# A minibinder against the HicB antitoxin of Chromatium okenii

The surface covered by the binder combined a β-sheet face, an exposed strand edge and the side of a neighbouring helix, with charged loops around the rim. It belonged to a HicB family antitoxin from Chromatium okenii, and the binder was a 79-residue miniprotein. All structures and outcomes described here came from computation, and none was measured in the laboratory.

Target sequence: MNTMIYRGYTAHVEYDERDQILFGRVLGIKAIIGFHGETVAELRQDFENAIDFMIEDCHKNGKNPEQPVDGKIMLDVPPEVHGAVLVAVQTAGTSLNQWAAKEPLIYLMFSTLPF

Starting binder: SIEVFIEGQKVFELPLPEGEAGERGQKLALREFILRLIPRVSPEDAEEARAELARLVADPDVSVDDLTRLAIRVMRRVR

Modelled complex:
């Protein structure tokens, strides 16, 4: 699999034979970020512009940019909770920080923890 | 919601329950976006896009990449 990386985001890249262009899509996030170009330089520029725009759009709308799944998590939780959280993170395919912050289902799991 | 960004712009957003979005949600958002582009291309390109979209939607193994490529192809042909 061919990839590009920018500001912590990884994208899959490939050649599109039908249109004879290079194509890419960002991995590991729910948003769809697609980009393309006729050369590697154009493809990378479109990729970097797309990431910069998404981050700026999030900031303008008072949102945190979605973080890709990359897996480093530091929590101080009881052992029985730690195992359940890890299983939920693996099932959701996202980082624990992003998992903990984003979904009502995730919130419900945290809201049931003992004080 | 599922947001779609192509060519450095937010080109579409499909409302879904509070950020609940798997691959199925991504595929639905791309399908709806492509359908909205189709009236904006030539009749020949529209017919081709409808045929390919129908084939992709009918394929249970369709990928998000397949639909993203079709979306980009149709966008490049918008008048």
């Amino acid at each position: 699999m061919n990839t590009m990386i920018y500001r912590g985001y990884t994208a899959h890249v490939e050649y599109d034979e039908r249109d004879q262009i290079l194509f890419g899509r960002v991995l590991g996030i729910k948003a769809i970020i697609g980009f393309h170009g006729e050369t590697v330089a154009e493809l990378r520029q479109d990729f970097e512009n797309a990431i910069d725009f998404m981050i700026e759009d999030c900031h303008k709308n008072g949102k945190n940019p979605e973080q890709p799944v990359d897996g480093k998590i530091m929590l101080d939780v009881p052992p029985e909770v730690h195992g359940a959280v890890l299983v939920a993170v693996q099932t959701a395919g996202t980082s624990l920080n992003q998992w903990a912050a984003k979904e009502p289902l995730i919130y419900l799991m945290f809201s049931t923890l003992p004080f | 919601s599922i947001e779609v960004f192509i060519e450095g712009q937010k080109v579409f957003e499909l409302p879904l329950p509070e950020g609940e979005a798997g691959e199925r949600g991504q595929k639905l958002a791309l399908r709806e976006f492509i359908l909205r582009l189709i009236p904006r291309v030539s009749p020949e390109d529209a017919e081709e896009a409808r045929a390919e979209l129908a084939r992709l939607v009918a394929d249970p193994d369709v990928s998000v990449d397949d639909l993203t490529r079709l979306a980009i192809r149709v966008m490049r042909r918008v008048r």

In the starting model, binder strand 1 paired with the target's edge at Ile32 and Gly34, and helix 3 lay across the sheet around target Phe23. Each variant was built on the running best and compared with it. Mutated residues always belonged to the binder.

## The sheet face and the strand edge

The first variant had asparagine in place of Gly19, histidine in place of Arg69 and alanine in place of Ile72, and it ranked far lower. It could not be placed reliably on the target. Gly19 had made no lasting contact, but Arg69 had formed a salt bridge with target Glu14, and Ile72 had covered target Phe23, Gly34 and His36. Shortening both side chains probably undermined helix 3's hold.

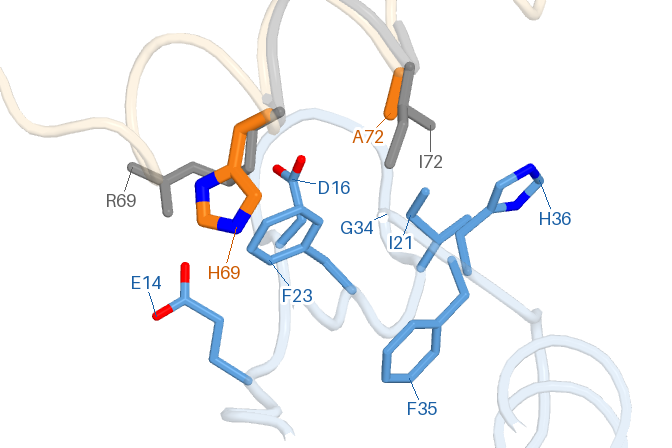
Histidine 69 and alanine 72 overlaid on the earlier pose near target Glu14, Phe23 and His36, with old side chains gray, new ones orange and target residues blue. These views use one predicted model apiece and draw its polar contacts as dashes; the text goes by what most predictions agree on, which may be fewer bonds.

Tyrosine in place of Val4, with valine in place of Lys10, brought a large predicted loss. Again the binder's position was uncertain. Val4 had rested on target Ile32, where a ring may have been too bulky, and valine could not reproduce Lys10's salt bridge with target Asp57.

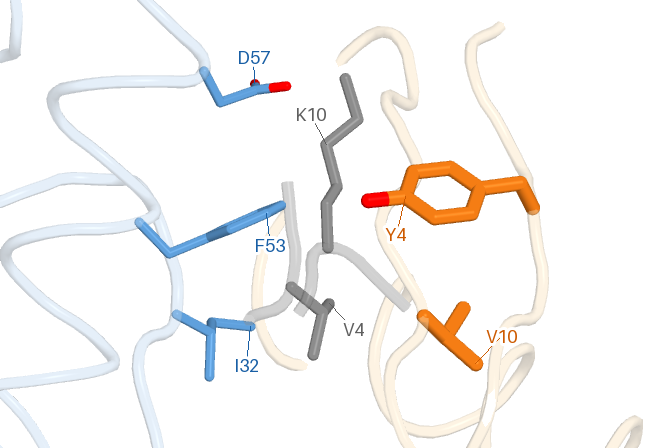
Tyrosine 4 and valine 10 overlaid on the earlier pose near target Ile32 and Asp57.

With histidine in place of Phe5, asparagine in place of Ile72 and glutamine in place of Arg73, the modelled interface deteriorated severely. No dependable arrangement emerged. Phe5 had sat against target Ala31, Ile33, Phe53 and Met54, and Arg73 had paired with target Asp19. Making both Phe5 and Ile72 polar plausibly weakened hydrophobic contact on either side of the strand pairing.

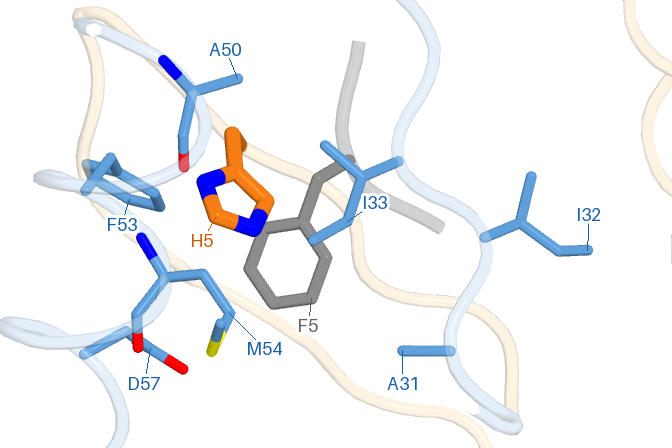
Histidine 5 overlaid on the earlier pose near target Ile33, Phe53 and Met54.

Proline in place of Glu3, tyrosine in place of Phe5 and glycine in place of Glu7 gave a predicted gain, and this variant became the running best. Pro3 gave up a salt bridge with target Lys63, but removed a negative charge near target Asp57, met target Ala31 and kept the backbone bond to target Ile32. Tyr5 retained most of the hydrophobic contacts and added a hydrogen bond to Asp57. Position 7 traded its hydrogen bond with target His36 for a backbone bond with target Gly34. Any of these could have contributed.

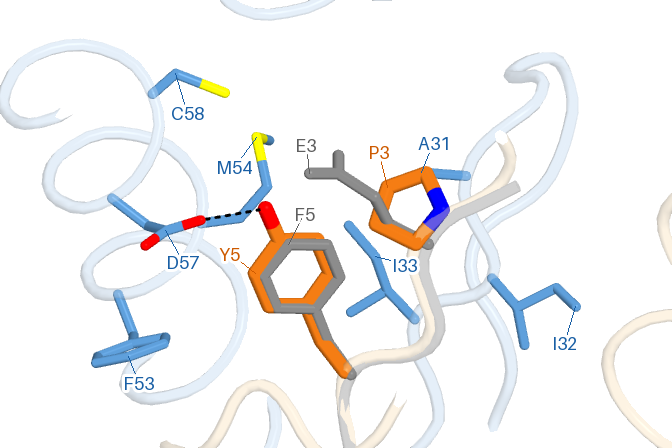
Tyrosine 5 and proline 3 beside target Ala31, Ile33, Phe53 and Asp57.

## Helix 1 and the neighbouring loops

A variant with methionine in place of Gln26 and glycine in place of Ala29 was predicted to bind much worse. The Gln26 amide had hydrogen-bonded to the backbone of target Ile29 and Lys30, whereas methionine merely leaned on target Lys30 and Ile32. Gly29 lost a faint contact with Ile32 and may also have loosened helix 1.

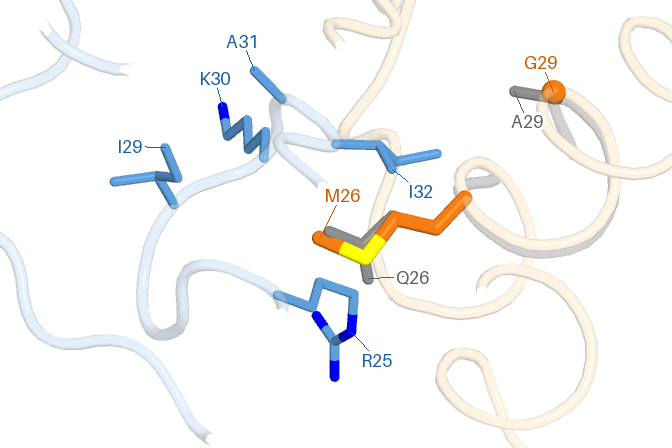
Methionine 26 and glycine 29 near target Ile29, Lys30 and Ile32.

Isoleucine in place of Gln26, together with tyrosine in place of Arg69, ranked far lower. Isoleucine touched target Ile32 but could not bond to the loop backbone. Tyr69 hydrogen-bonded to target Asp16 and Asp19, at the cost of the salt bridge with target Glu14. The new contacts apparently did not repay those lost.

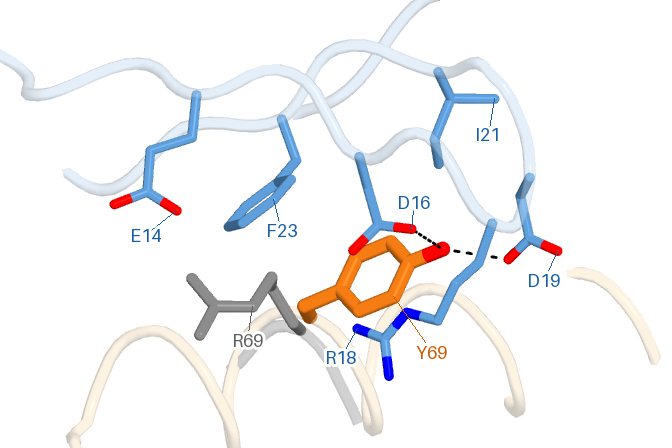
Tyrosine 69 among target Glu14, Asp16, Asp19 and Phe23.

The modelled interface improved with isoleucine in place of Val4 and alanine in place of Gly8, and both were carried forward. Ile4 kept the contact with target Ile32. Gly8 had only skimmed the target helix, whereas alanine's methyl group settled against target Asn49 and Phe53. These small nonpolar additions probably tightened the fit.

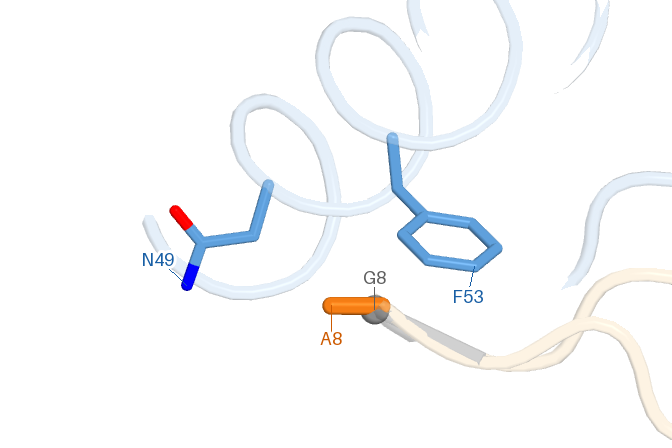
Alanine 8 against target Asn49 and Phe53.

Arginine in place of Gln9, glutamine in place of Ala21 and aspartate in place of Glu52 ranked higher, giving a new running best. Position 9 still only grazed target Phe53, but Gln21 reached target Lys30, which alanine had not. Asp52 formed a salt bridge with target Arg18, a contact that had faded for Glu52 since the starting model. Helix 3 also gained contacts with the sheet, so the cause could not be narrowed to one mutation.

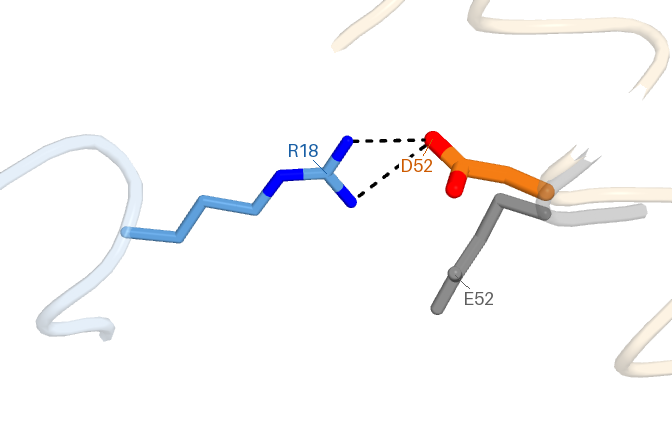
Aspartate 52 beside target Arg18.

## The hairpin and the charged rim

A large predicted loss followed alanine in place of Pro3, glutamine in place of Gly7 and aspartate in place of Glu48. Positions 3 and 7 lost their backbone bonds to target Ile32 and Gly34, and Ala3 lay by target Ala50 instead, suggesting that the strand had slipped. The shorter Asp48 lacked Glu48's salt bridge with target Arg18.

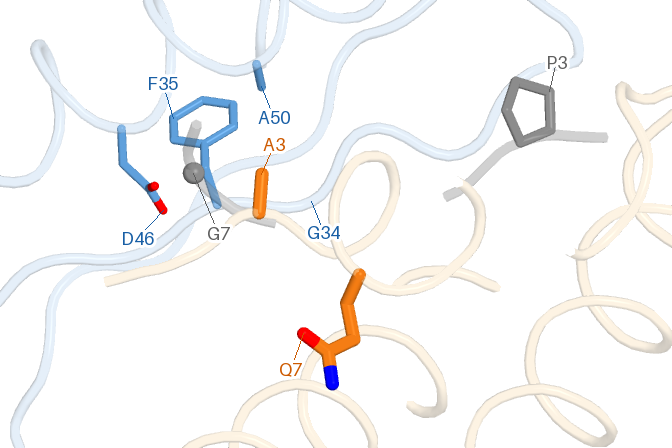
Alanine 3 and glutamine 7 with target Gly34, Phe35, Asp46 and Ala50, the old binder overlaid on the new pose.

With leucine in place of Gln26, arginine in place of Glu48 and aspartate in place of Arg69, the binder was predicted to bind far worse. Leucine lost the hydrogen bonds to the target's loop backbone. Arg48 found target Asp19 and Asp69 found target Arg25, but each now sat near a like charge, target Arg18 and Glu14 respectively. Repulsion from these former partners may have offset the new salt bridges.

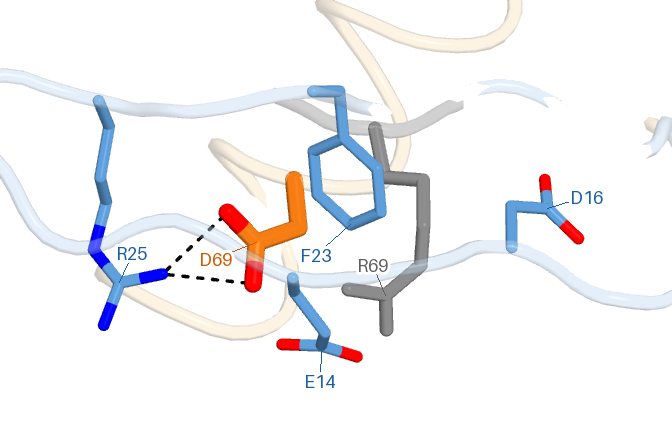
Aspartate 69 near target Glu14, Phe23 and Arg25.

Leucine in place of Glu18, glutamine in place of Ala29 and valine in place of Leu30 ranked lower. Positions 18 and 29 lost marginal contacts with target Lys30 and Ile32 respectively, while Val30 still met Ile32. Such small differences did not clearly explain the result.

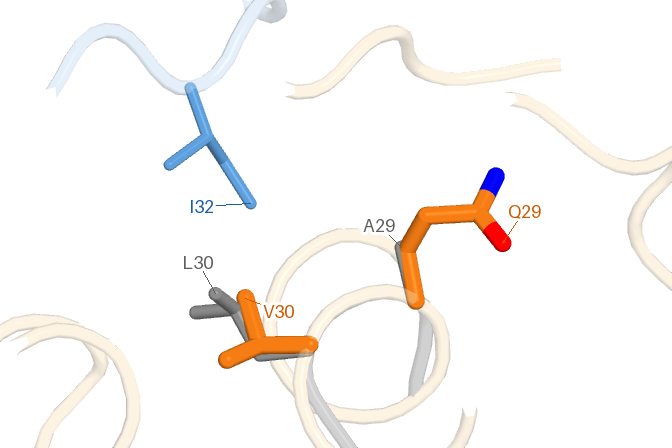
Valine 30 and glutamine 29 near target Ile32.

The modelled interface deteriorated with arginine in place of Pro3, leucine in place of Ile6 and glutamate in place of Lys10. Leu6 preserved the contact with target Gly34. Arg3 formed a salt bridge with target Asp57, but left target Ala31 and came close to positively charged target Lys63. Glu10 lost lysine's bridge to Asp57, so the charge pairing had moved to a seemingly less suitable spot.

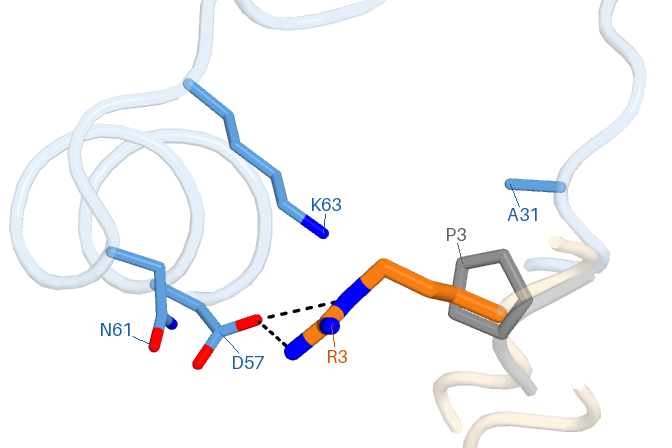
Arginine 3 near target Ala31, Asp57 and Lys63.

Glutamate in place of Gly7, aspartate in place of Glu48 and glutamine in place of Arg73 produced a large predicted loss. The binder shifted, losing backbone bonds to target Ile32 and Gly34, and Asp48 again missed target Arg18. Gln73 exchanged the salt bridge with target Asp19 for hydrogen bonds to target Asp16 and Arg18. The starting design had paired its strand with Glu7 present, so that residue's effect probably depended on its surroundings.

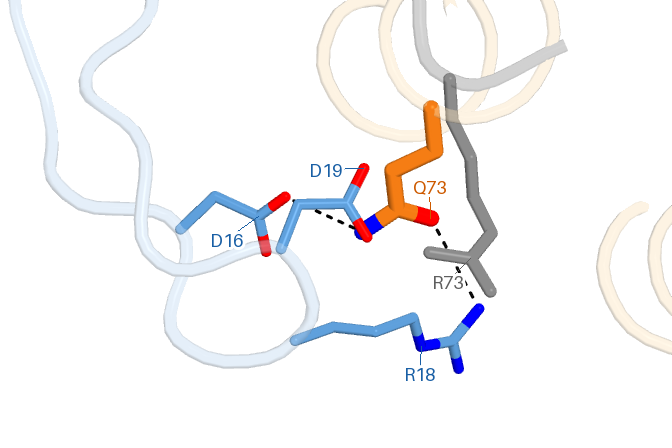
Glutamine 73 beside target Asp16, Arg18 and Asp19.

## Helix 3 and the hydrophobic patches

A variant carrying tryptophan in place of Arg9, tyrosine in place of Arg55 and tyrosine in place of Thr68 ranked much lower. Trp9 hardly reached target Phe53, and Tyr55 removed a like charge near target Arg18 without finding a partner. Tyr68 kept threonine's contacts and added hydrogen bonds to the backbone of target Gly24 and Phe35. However, binder Ile6, Ala8 and Asp65 all lost contacts, so the larger ring may have wedged the surfaces apart.

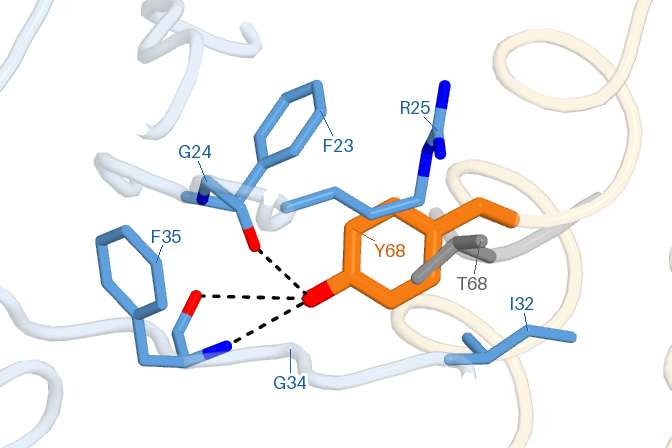
Tyrosine 68 among target Phe23, Gly24, Arg25 and Phe35.

With leucine in place of Tyr5, glutamine in place of Glu13 and methionine in place of Arg76, the design was predicted to bind worse. Leu5 kept the backbone bonds and hydrophobic neighbours but lost the hydrogen bond to target Asp57, a plausible cost. Gln13 dropped a faint contact with target Lys63, while Met76 covered target Ile21 and His36 as arginine had.

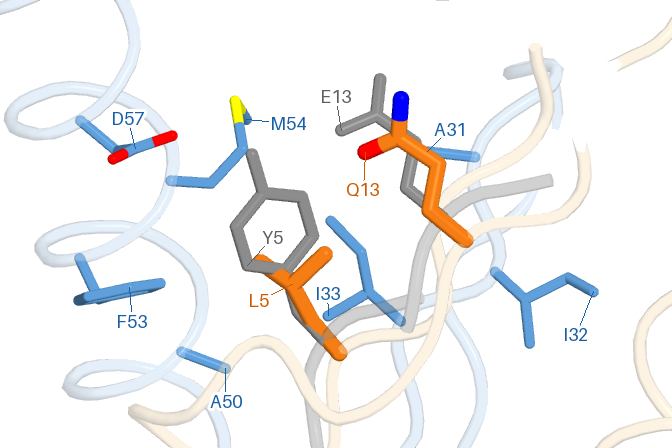
Leucine 5 and glutamine 13, shown with target Ile33, Phe53, Met54 and Asp57.

Isoleucine in place of Leu30 and tyrosine in place of Arg73 left the ranking essentially unchanged, and neither was kept. Ile30 still rested on target Ile32. Tyr73 replaced a like-charge encounter with target Arg18 by a hydrogen bond, and lost the salt bridge with target Asp19. Binder Arg76 took over that bridge, which may have evened the balance.

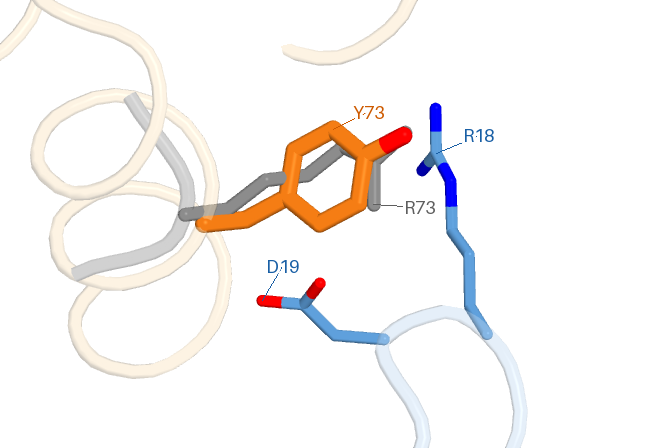
Tyrosine 73 beside target Arg18 and Asp19.

## The interface as a whole

The best design combined Pro3, Ile4, Tyr5, Gly7, Ala8, Arg9, Gln21 and Asp52. It was predicted to bind far better than the starting binder, with a confidently modelled interface.

Final binder: SIPIYIGARKVFELPLPEGEQGERGQKLALREFILRLIPRVSPEDAEEARADLARLVADPDVSVDDLTRLAIRVMRRVR

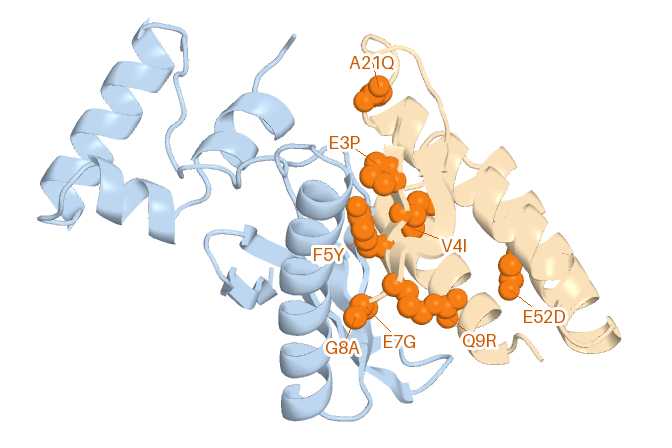
The whole final complex, with the target pale blue, the binder pale orange and side chains that differ from the start as orange spheres.

Because mutations always came in groups, the preferences at individual positions remained inferences. The predictions favored a binder strand paired with target Ile32 and Gly34, with proline at 3, an aliphatic residue at 4, glycine at 7 and a small methyl group at 8. Position 5 suited tyrosine, whose ring met target Ile33, Phe53 and Met54 while its hydroxyl reached target Asp57. On the sheet face, they favored compact Thr68 and hydrophobic Ile72 over target Phe23.

Around this core, the favored polar contacts were binder Gln26 with the target's loop backbone, Lys10 with target Asp57, Arg69 with target Glu14, and Glu48 and Asp52 with target Arg18. Position 73 appeared to accept arginine or tyrosine. The predictions argued against nonpolar replacements for Gln26, shortening Glu48, reversing paired charges, making Ile72 small or polar, and adding rings at positions 4 or 68. Above all, they favored filling small gaps while keeping the strand pairing intact.